The target was an anti-sigma factor antagonist from Bacteroidota.

Target sequence: MEFTYKIEEKKDYCVLHFSGNLIEKSQALEMFDRFEELLNKDCKKFVIDMAGFKYMNSTGLNTLITILTKARKSGGEAIIASVPDNIKSLMLITKLNNIFTIAGNESEAEKLFLKEA

Starting antibody Fv: VH: QVQLVQSGAEVKKPGSSVKVSCKASGGSSFPYPIGWVRQAPGQGLEWVGSVFRFFDEINYARKFQGRVTITADKSSNIAYMELTSLRFEDTAVYYCARRSEDLEGEANWHSLHLLDVWGQGTTVTVSS VL: QSALTQPPSASGSPGQSVTISCTGTYNDVVNIDHVSWYQQHAGKVPKLMIFEVSKRPSGVPDRFSGSKSGNTASLTVSGLQAEDEADYYCSSYDDSLNKWVFGGGTKLTVL

Structure prediction before any mutation:
Amino acid sequence: MEFTYKIEEKKDYCVLHFSGNLIEKSQALEMFDRFEELLNKDCKKFVIDMAGFKYMNSTGLNTLITILTKARKSGGEAIIASVPDNIKSLMLITKLNNIFTIAGNESEAEKLFLKEA
Amino acid sequence: QVQLVQSGAEVKKPGSSVKVSCKASGGSSFPYPIGWVRQAPGQGLEWVGSVFRFFDEINYARKFQGRVTITADKSSNIAYMELTSLRFEDTAVYYCARRSEDLEGEANWHSLHLLDVWGQGTTVTVSS
Amino acid sequence: QSALTQPPSASGSPGQSVTISCTGTYNDVVNIDHVSWYQQHAGKVPKLMIFEVSKRPSGVPDRFSGSKSGNTASLTVSGLQAEDEADYYCSSYDDSLNKWVFGGGTKLTVL
Repeated sequence: MEFTYKIEEKKDYCVLHFSGNLIEKSQALEMFDRFEELLNKDCKKFVIDMAGFKYMNSTGLNTLITILTKARKSGGEAIIASVPDNIKSLMLITKLNNIFTIAGNESEAEKLFLKEA
Repeated sequence: QVQLVQSGAEVKKPGSSVKVSCKASGGSSFPYPIGWVRQAPGQGLEWVGSVFRFFDEINYARKFQGRVTITADKSSNIAYMELTSLRFEDTAVYYCARRSEDLEGEANWHSLHLLDVWGQGTTVTVSS
Repeated sequence: QSALTQPPSASGSPGQSVTISCTGTYNDVVNIDHVSWYQQHAGKVPKLMIFEVSKRPSGVPDRFSGSKSGNTASLTVSGLQAEDEADYYCSSYDDSLNKWVFGGGTKLTVL
């Protein structure tokens, strides 16, 4: 049930693979440090892959929004892939999807980034 | 446009309880937190608690812990705040508030919690 | 005492500018980066005037502006008008504790 992550650096974008439960900000502190490092290395295109993700509370959603906002503020782009249906529904109802791109999976996210090229 | 309509004024004796309702109309009610704020005569705004029905999360100000119960029914557009063991100092106007669907801004957490639509207030008077 | 401190009163003459301060008294508890400001006329419900330090909801005149410096947020009302006479509250949402914090309020008088 512990939050874990894995970073996969690809030629044209980076992927953050999230797994487990995200319910406290402290669970993501190391991940934030690694994310900042990727931003400093000129990675500007990110996929947040939630296929292994199980549960988030309101704090977990806040953490996800913080990541996406940071990517945008640094001049980058972020796509959320494989978001749980209930979280996707919340994003649609509150119009958070108007600010962030949602893809069905990582492959779809890659196609969206390639279409911009 | 969402509007919040609250139940009417109440006069209560010390030691009793009050339950205030807050009905949302003209928009989705459950995807935004609903906050409860009170204001005693001549005093400032004081947060009582909130409910984020989407996550089934309820938070109370420490001062009210143990005396307040906040609920929101997903099947209706009504939220409730019940305050028990009433004291004279609980005399106040009680407001419900939440974010409007029209408020535009950057995607961040704090903007989901904004209180820009307010109910008309419910005056609760505690007297013997 | 509130974790957000405001002066109890402020005043100005029509056409002038007035600045109301909001200072965090517990720096590690209150995030000034996400301050909101509310206007409340006597007997009326509060109205959101500023959010996210400096953003105005639709319909709020641009003579209302917000800023921050250090641990202090500021609401500035320029071109002061009689209808600006009201109580003003700063507020912040503490996302660690999932609670709202309100300042004690400032009564703005237009002379």

Every structure and binding outcome described here was predicted by computation, and none was measured.

The first design made the substitution Ala107→Pro in CDR-H3 of VH (residues are numbered sequentially along each chain). The alanine had formed a backbone hydrogen bond to target Thr69 and rested against target Ile99. Modelled in complex with the target, the variant was seemingly no different as a binder. Proline lost the hydrogen bond but lay against Lys95, Leu96 and Ile99 of the target, while VH Glu106 gained a salt bridge to target Arg72 and a contact with Ile99. Gains and losses may have cancelled, and the starting design remained the parent sequence.

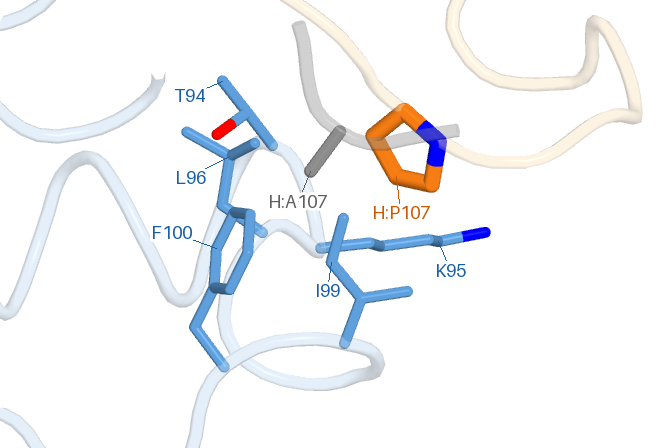
VH Ala107→Pro near target Thr94, Lys95, Leu96, Ile99 and Phe100, with the old side chain in gray, the new one in orange and target residues in blue. Here and below, any dashes link polar atoms that lie close in one sampled model; the text counts only contacts that most of the models share.

The next design placed VH Arg53→Pro in CDR-H2, where the arginine had no persistent contact with the target. With this substitution, the predicted hold on the target was essentially unchanged. Proline made no lasting contact either, which suggested that this side chain contributed little to the interface. It was not retained.

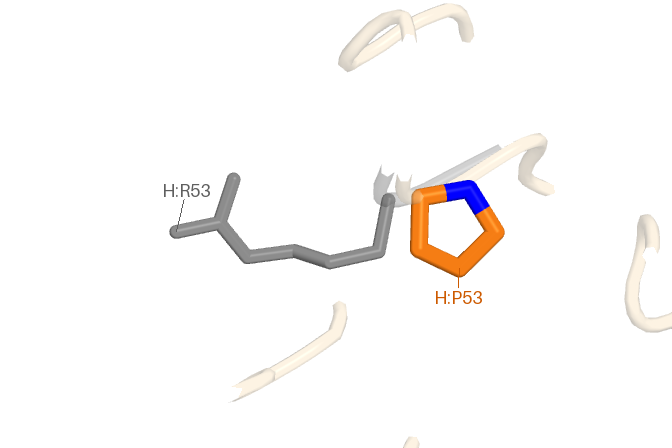
VH Arg53→Pro, with no target residue close enough to be drawn.

VH Trp109→Ile replaced a CDR-H3 ring that lay across Ser58, Leu61 and Asn62 on a target helix. The computed change in binding was negligible. Isoleucine reached only Asn62, so tryptophan's broader coverage apparently brought little net benefit. The parent sequence was kept.

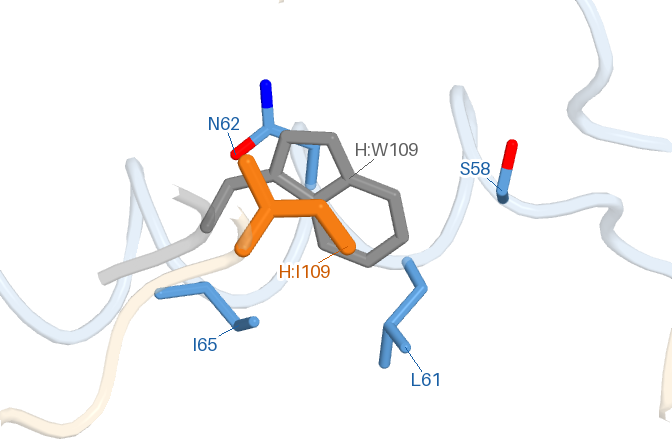
VH Trp109→Ile beside target Ser58, Leu61, Asn62 and Ile65.

In CDR-H1, VH Pro31→Trp enlarged a residue that had touched only target Ile93. Binding after the substitution was predicted to be stronger. Tryptophan spread over Ser89, Leu90 and Ile93 of the target, and its broad indole ring probably buried hydrophobic helix surface that proline could not reach. Elsewhere, VH Ala107 exchanged target Ile99 for Lys95, and VH Phe52 lost contact with target Ser58. This design became the parent sequence.

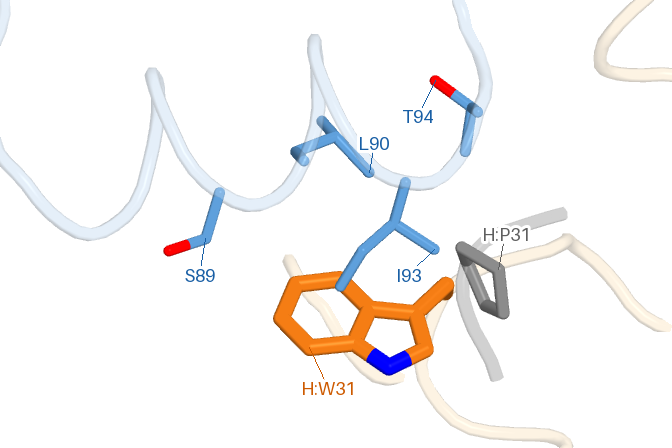
VH Pro31→Trp beside target Ser89, Leu90, Ile93 and Thr94.

The neighbouring substitution, VH Tyr32→Trp, altered a residue resting on target Thr94. With tryptophan here, engagement with the target was expected to be severely impaired. The new ring still met Thr94, and VH Phe52 regained target Ser58, but VH Ala107 lost target Lys95 and VL Asp95 lost its hydrogen bond to target Asn62. The larger ring may have been hard to accommodate, although these shifts did not explain so large a decline. Tyrosine was kept.

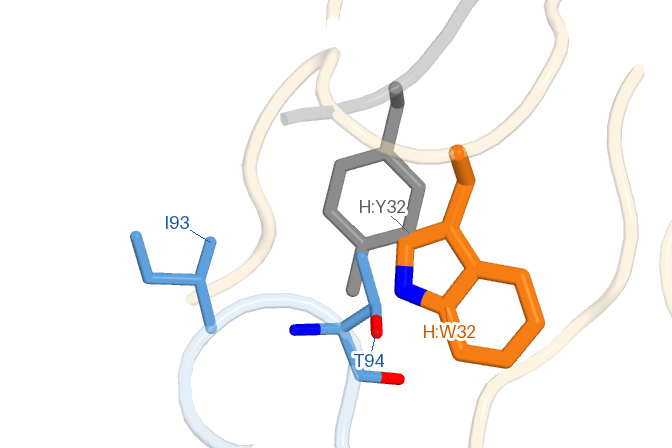
VH Tyr32→Trp beside target Ile93 and Thr94.

VH Gly105→Pro introduced a rigid residue into CDR-H3 at a position with no steady target contact. Carrying it, the binder was about equal to the parent sequence in predicted binding. Proline settled against target Lys95 and Ile99, while VH Ala107 lost Lys95 and formed its backbone hydrogen bond to target Thr69. The loop seemed to have redistributed its contacts without net gain, and the design was set aside.

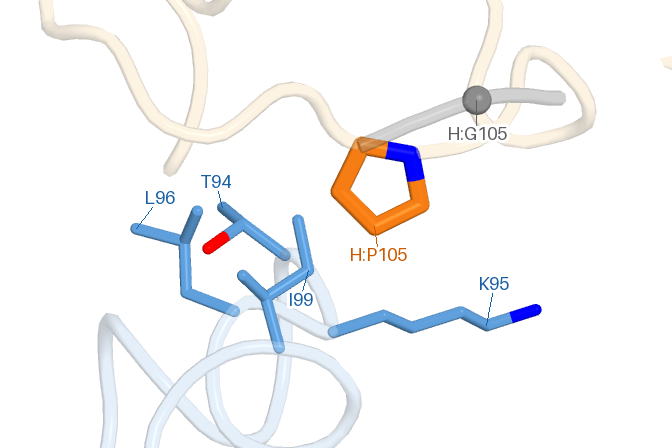
VH Gly105→Pro near target Thr94, Lys95, Leu96 and Ile99, with the old binder laid onto the new pose.

The following design combined VH Phe54→Arg in CDR-H2 with VH Glu106→Leu in CDR-H3. The phenylalanine had nestled against target Asn86, Ile87 and Leu90, and the glutamate had paired with target Arg72 and touched Ile99. The modelled variant was seemingly a far weaker binder. It could not be placed reliably on the target, so no new contacts could be assigned. Putting a charge against a largely hydrophobic patch and removing a salt bridge were both plausible causes, but this design could not separate them. Neither substitution was carried forward.

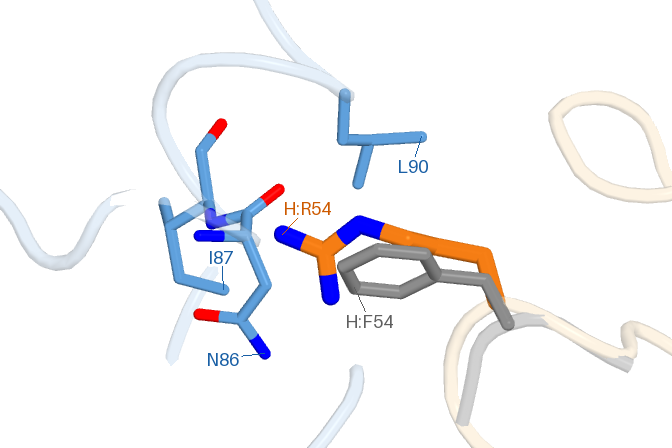
VH Phe54→Arg near target Asn86, Ile87 and Leu90, with the variant laid onto the earlier design's pose.

VH Phe54→Leu then changed the same ring alone, at its contact with target Asn86, Ile87 and Leu90. The predicted hold on the target loosened greatly, and again the binding arrangement was uncertain. Since leucine preserved hydrophobic character, the patch probably required the size and flat face of phenylalanine. Loss of that ring could also have sufficed to explain the preceding result. The parent sequence stood.

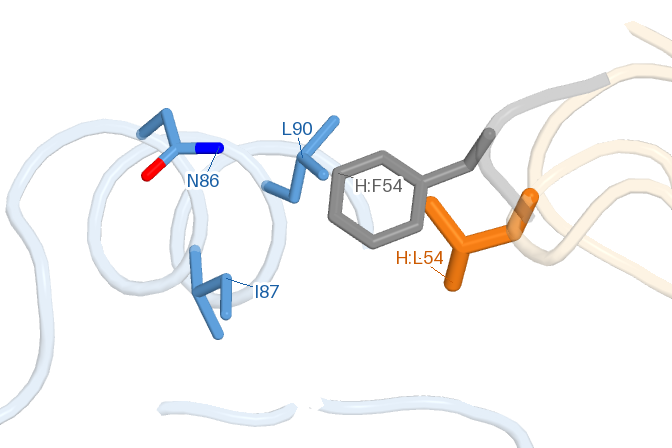
VH Phe54→Leu near target Asn86, Ile87 and Leu90.

VH Leu112→Gln put a polar side chain into CDR-H3 where leucine had leaned on target Thr94. The computed effect was a decrease in binding. Glutamine hydrogen-bonded to Thr94 and touched target Leu96, while VH Ala107 lost target Lys95. The new bond perhaps failed to repay the cost of removing water from the amide, or to replace leucine's fit. The substitution was dropped.

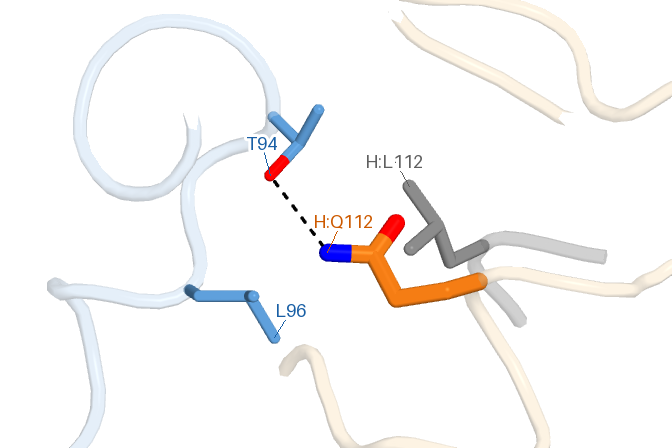
VH Leu112→Gln beside target Thr94 and Leu96.

Another design paired VH Gly105→Pro with VH Trp109→Phe. The glycine had lacked a steady partner, whereas the tryptophan had covered target Ser58, Leu61 and Asn62. Binding after the two substitutions was predicted to be stronger. Proline again met target Lys95 and Ile99, and phenylalanine kept all three of tryptophan's contacts and added target Ile65. VH Ala107 lost target Lys95, and VL Asp95 lost its bond to target Asn62. The smaller ring may have seated better against the helix. Because proline alone had been neutral, phenylalanine appeared necessary for the gain, but whether it needed the proline was untested. Both entered the new parent sequence.

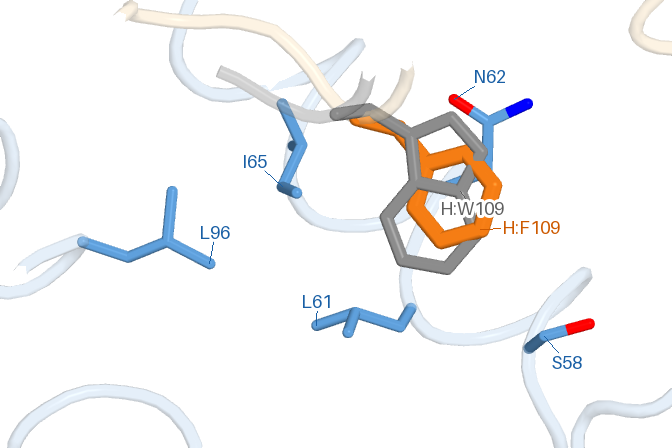
VH Trp109→Phe beside target Ser58, Leu61, Asn62, Ile65 and Leu96.

VH Leu112→Ile exchanged the leucine on target Thr94 for its isomer. On taking this substitution, the binder was expected to engage the target less well. Isoleucine still touched Thr94, so the contacts offered no explanation. Together with the glutamine result, this suggested that leucine's particular shape mattered, as isoleucine is similarly hydrophobic but branches nearer the backbone. Leucine was retained.

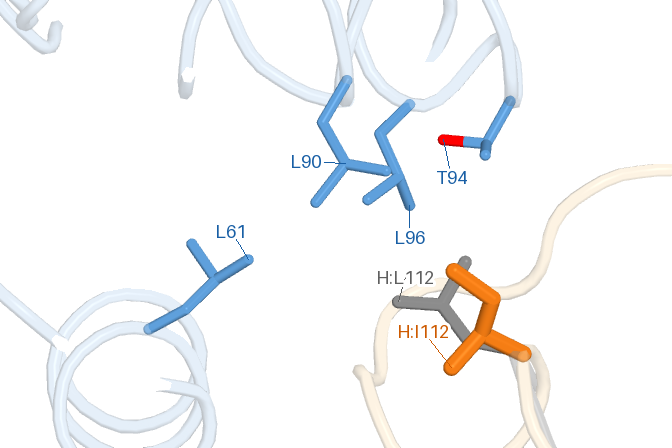
VH Leu112→Ile near target Leu61, Leu90, Thr94 and Leu96.

VH Glu101→Asp shortened an acidic CDR-H3 residue that had only grazed target Lys95. Relative to the parent sequence, the resulting binder was about unchanged in predicted binding. Residue 101 made a backbone hydrogen bond to Lys95, and VL Asp95 recovered its bond to target Asn62. A backbone interaction need not depend on side-chain length, which may be why the two acids performed alike. Glutamate stayed.

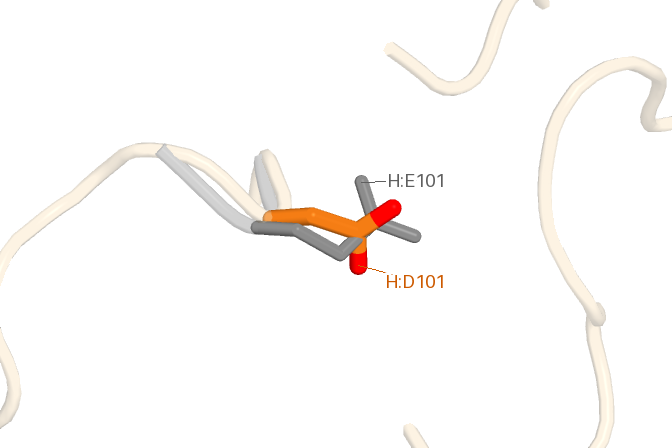
VH Glu101→Asp, with no target residue close enough to be drawn.

VH Ala107→Pro was revisited in the altered CDR-H3, where alanine's one contact was its backbone hydrogen bond to target Thr69. In the modelled complex, the variant seemed to bind much as the parent sequence did. Proline kept the bond this time, presumably through its carbonyl since it has no amide hydrogen, and also touched target Ile99 and Phe100. These additions apparently counted for little, and it was not adopted.

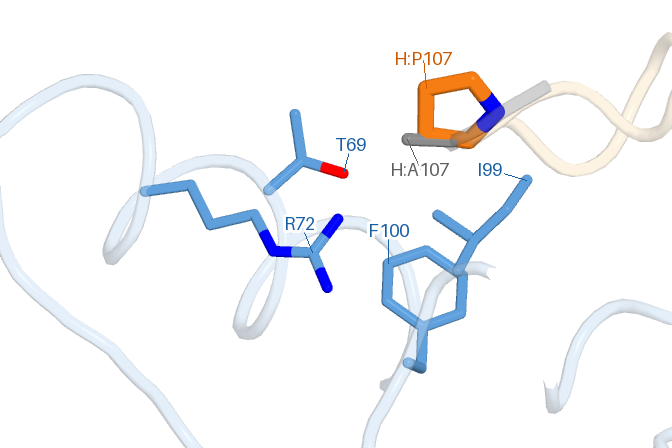
VH Ala107→Pro near target Thr69, Arg72, Ile99 and Phe100.

VH Phe52→Trp enlarged a CDR-H2 residue that had no consistent target contact in the parent sequence. With this substitution, the predicted hold on the target tightened. Tryptophan reached target Ser58, VH Phe55 gained a contact with target Met56, and VL Asp95 again hydrogen-bonded to target Asn62. The larger ring probably filled a gap beside the helix and may have helped to position its neighbours. This design became the parent sequence.

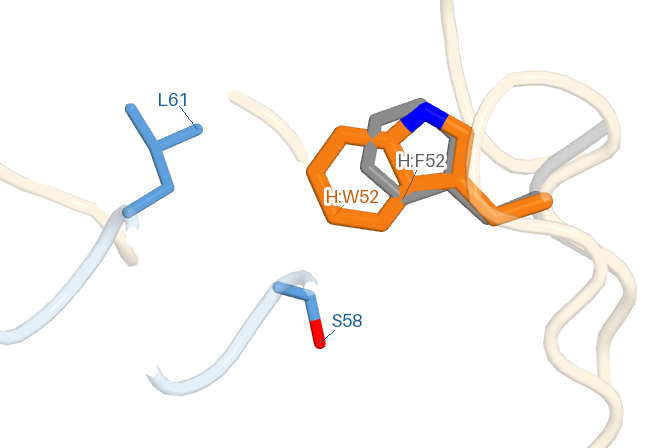
VH Phe52→Trp beside target Ser58 and Leu61.

VH Ala107→Pro was then made in this background, where alanine bonded through its backbone to target Thr69 and touched Phe100. No appreciable change in binding was computed. Proline preserved both interactions and added target Ile99, but VH Phe109 lost target Ile65. As in the earlier backgrounds, the position seemed to accept either residue, and alanine remained.

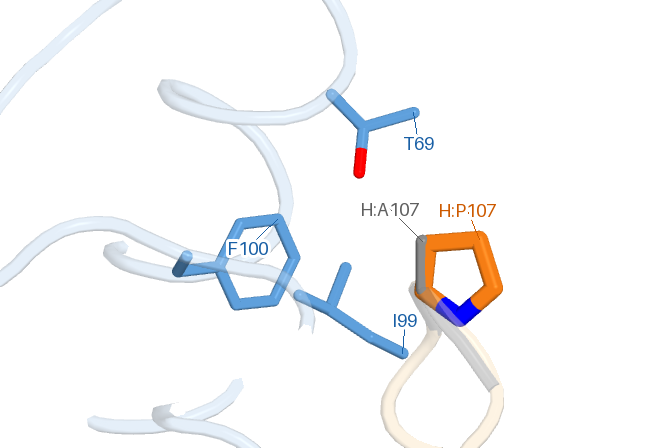
VH Ala107→Pro near target Thr69, Ile99 and Phe100.

VH Phe109→Tyr added a hydroxyl to the ring lying on target Ser58, Leu61, Asn62 and Ile65. Predicted binding afterwards was about the same. Tyrosine retained all four contacts and hydrogen-bonded to Ser58, while VH Phe55 lost target Met56. The shared six-membered ring probably supplied most of the benefit, with the new bond largely replacing one to water. The parent sequence was kept.

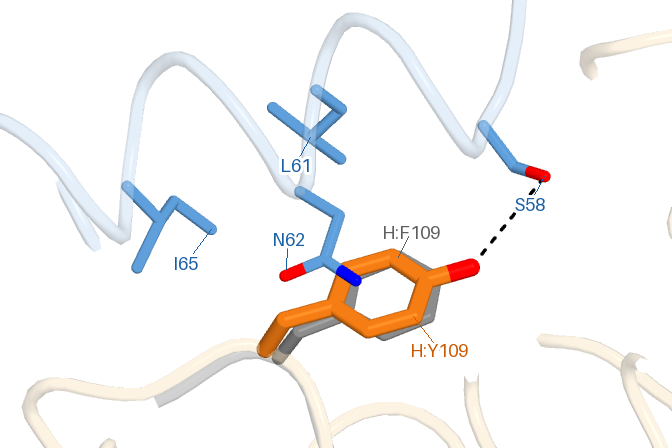
VH Phe109→Tyr beside target Ser58, Leu61, Asn62 and Ile65.

The best design overall thus carried VH Pro31→Trp, Phe52→Trp, Gly105→Pro and Trp109→Phe, with VL unaltered. It was predicted to bind far better than the starting design, and its interface was modelled with confidence.

Final sequence: VH: QVQLVQSGAEVKKPGSSVKVSCKASGGSSFWYPIGWVRQAPGQGLEWVGSVWRFFDEINYARKFQGRVTITADKSSNIAYMELTSLRFEDTAVYYCARRSEDLEPEANFHSLHLLDVWGQGTTVTVSS VL: QSALTQPPSASGSPGQSVTISCTGTYNDVVNIDHVSWYQQHAGKVPKLMIFEVSKRPSGVPDRFSGSKSGNTASLTVSGLQAEDEADYYCSSYDDSLNKWVFGGGTKLTVL

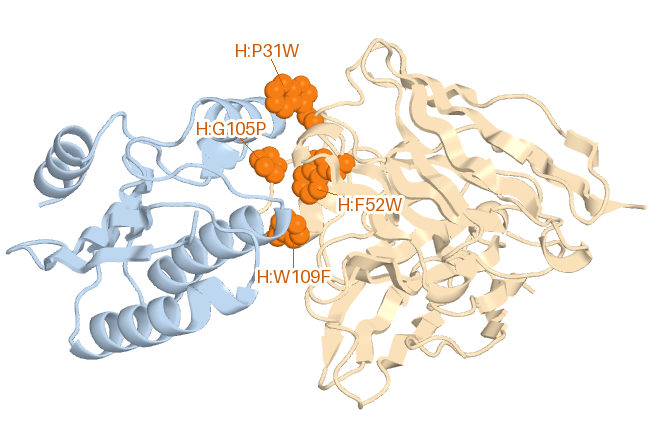
The whole final complex, with the target in pale blue, the binder in pale orange and the side chains that differ from the start as orange spheres.

Taken together, the predictions favored well-fitted aromatic side chains on two helical stretches of the target. The stretch from Asn86 to Thr94 was best served by tryptophan at VH 31, phenylalanine at VH 54, tyrosine at VH 32 and leucine at VH 112. The stretch from Ser58 to Ile65 favored tryptophan at VH 52 and phenylalanine or tyrosine at VH 109, both assessed alongside VH Pro105, which lay on target Lys95 and Ile99. VH Phe55 bridged the two stretches, and hydrogen bonds ran from VH Glu57 to target Ser58 and from VL Asp95 to target Asn62, although these three binder residues were never varied. VH 101 and 107 contributed backbone hydrogen bonds and, like VH 53, tolerated the replacements tried. The predictions argued against giving up the ring at VH 54, enlarging VH Tyr32 to tryptophan, or replacing VH Leu112 with a polar or differently branched residue. They favored filling space where it was available, and an extra hydrogen bond or contact was not in itself enough to improve a design.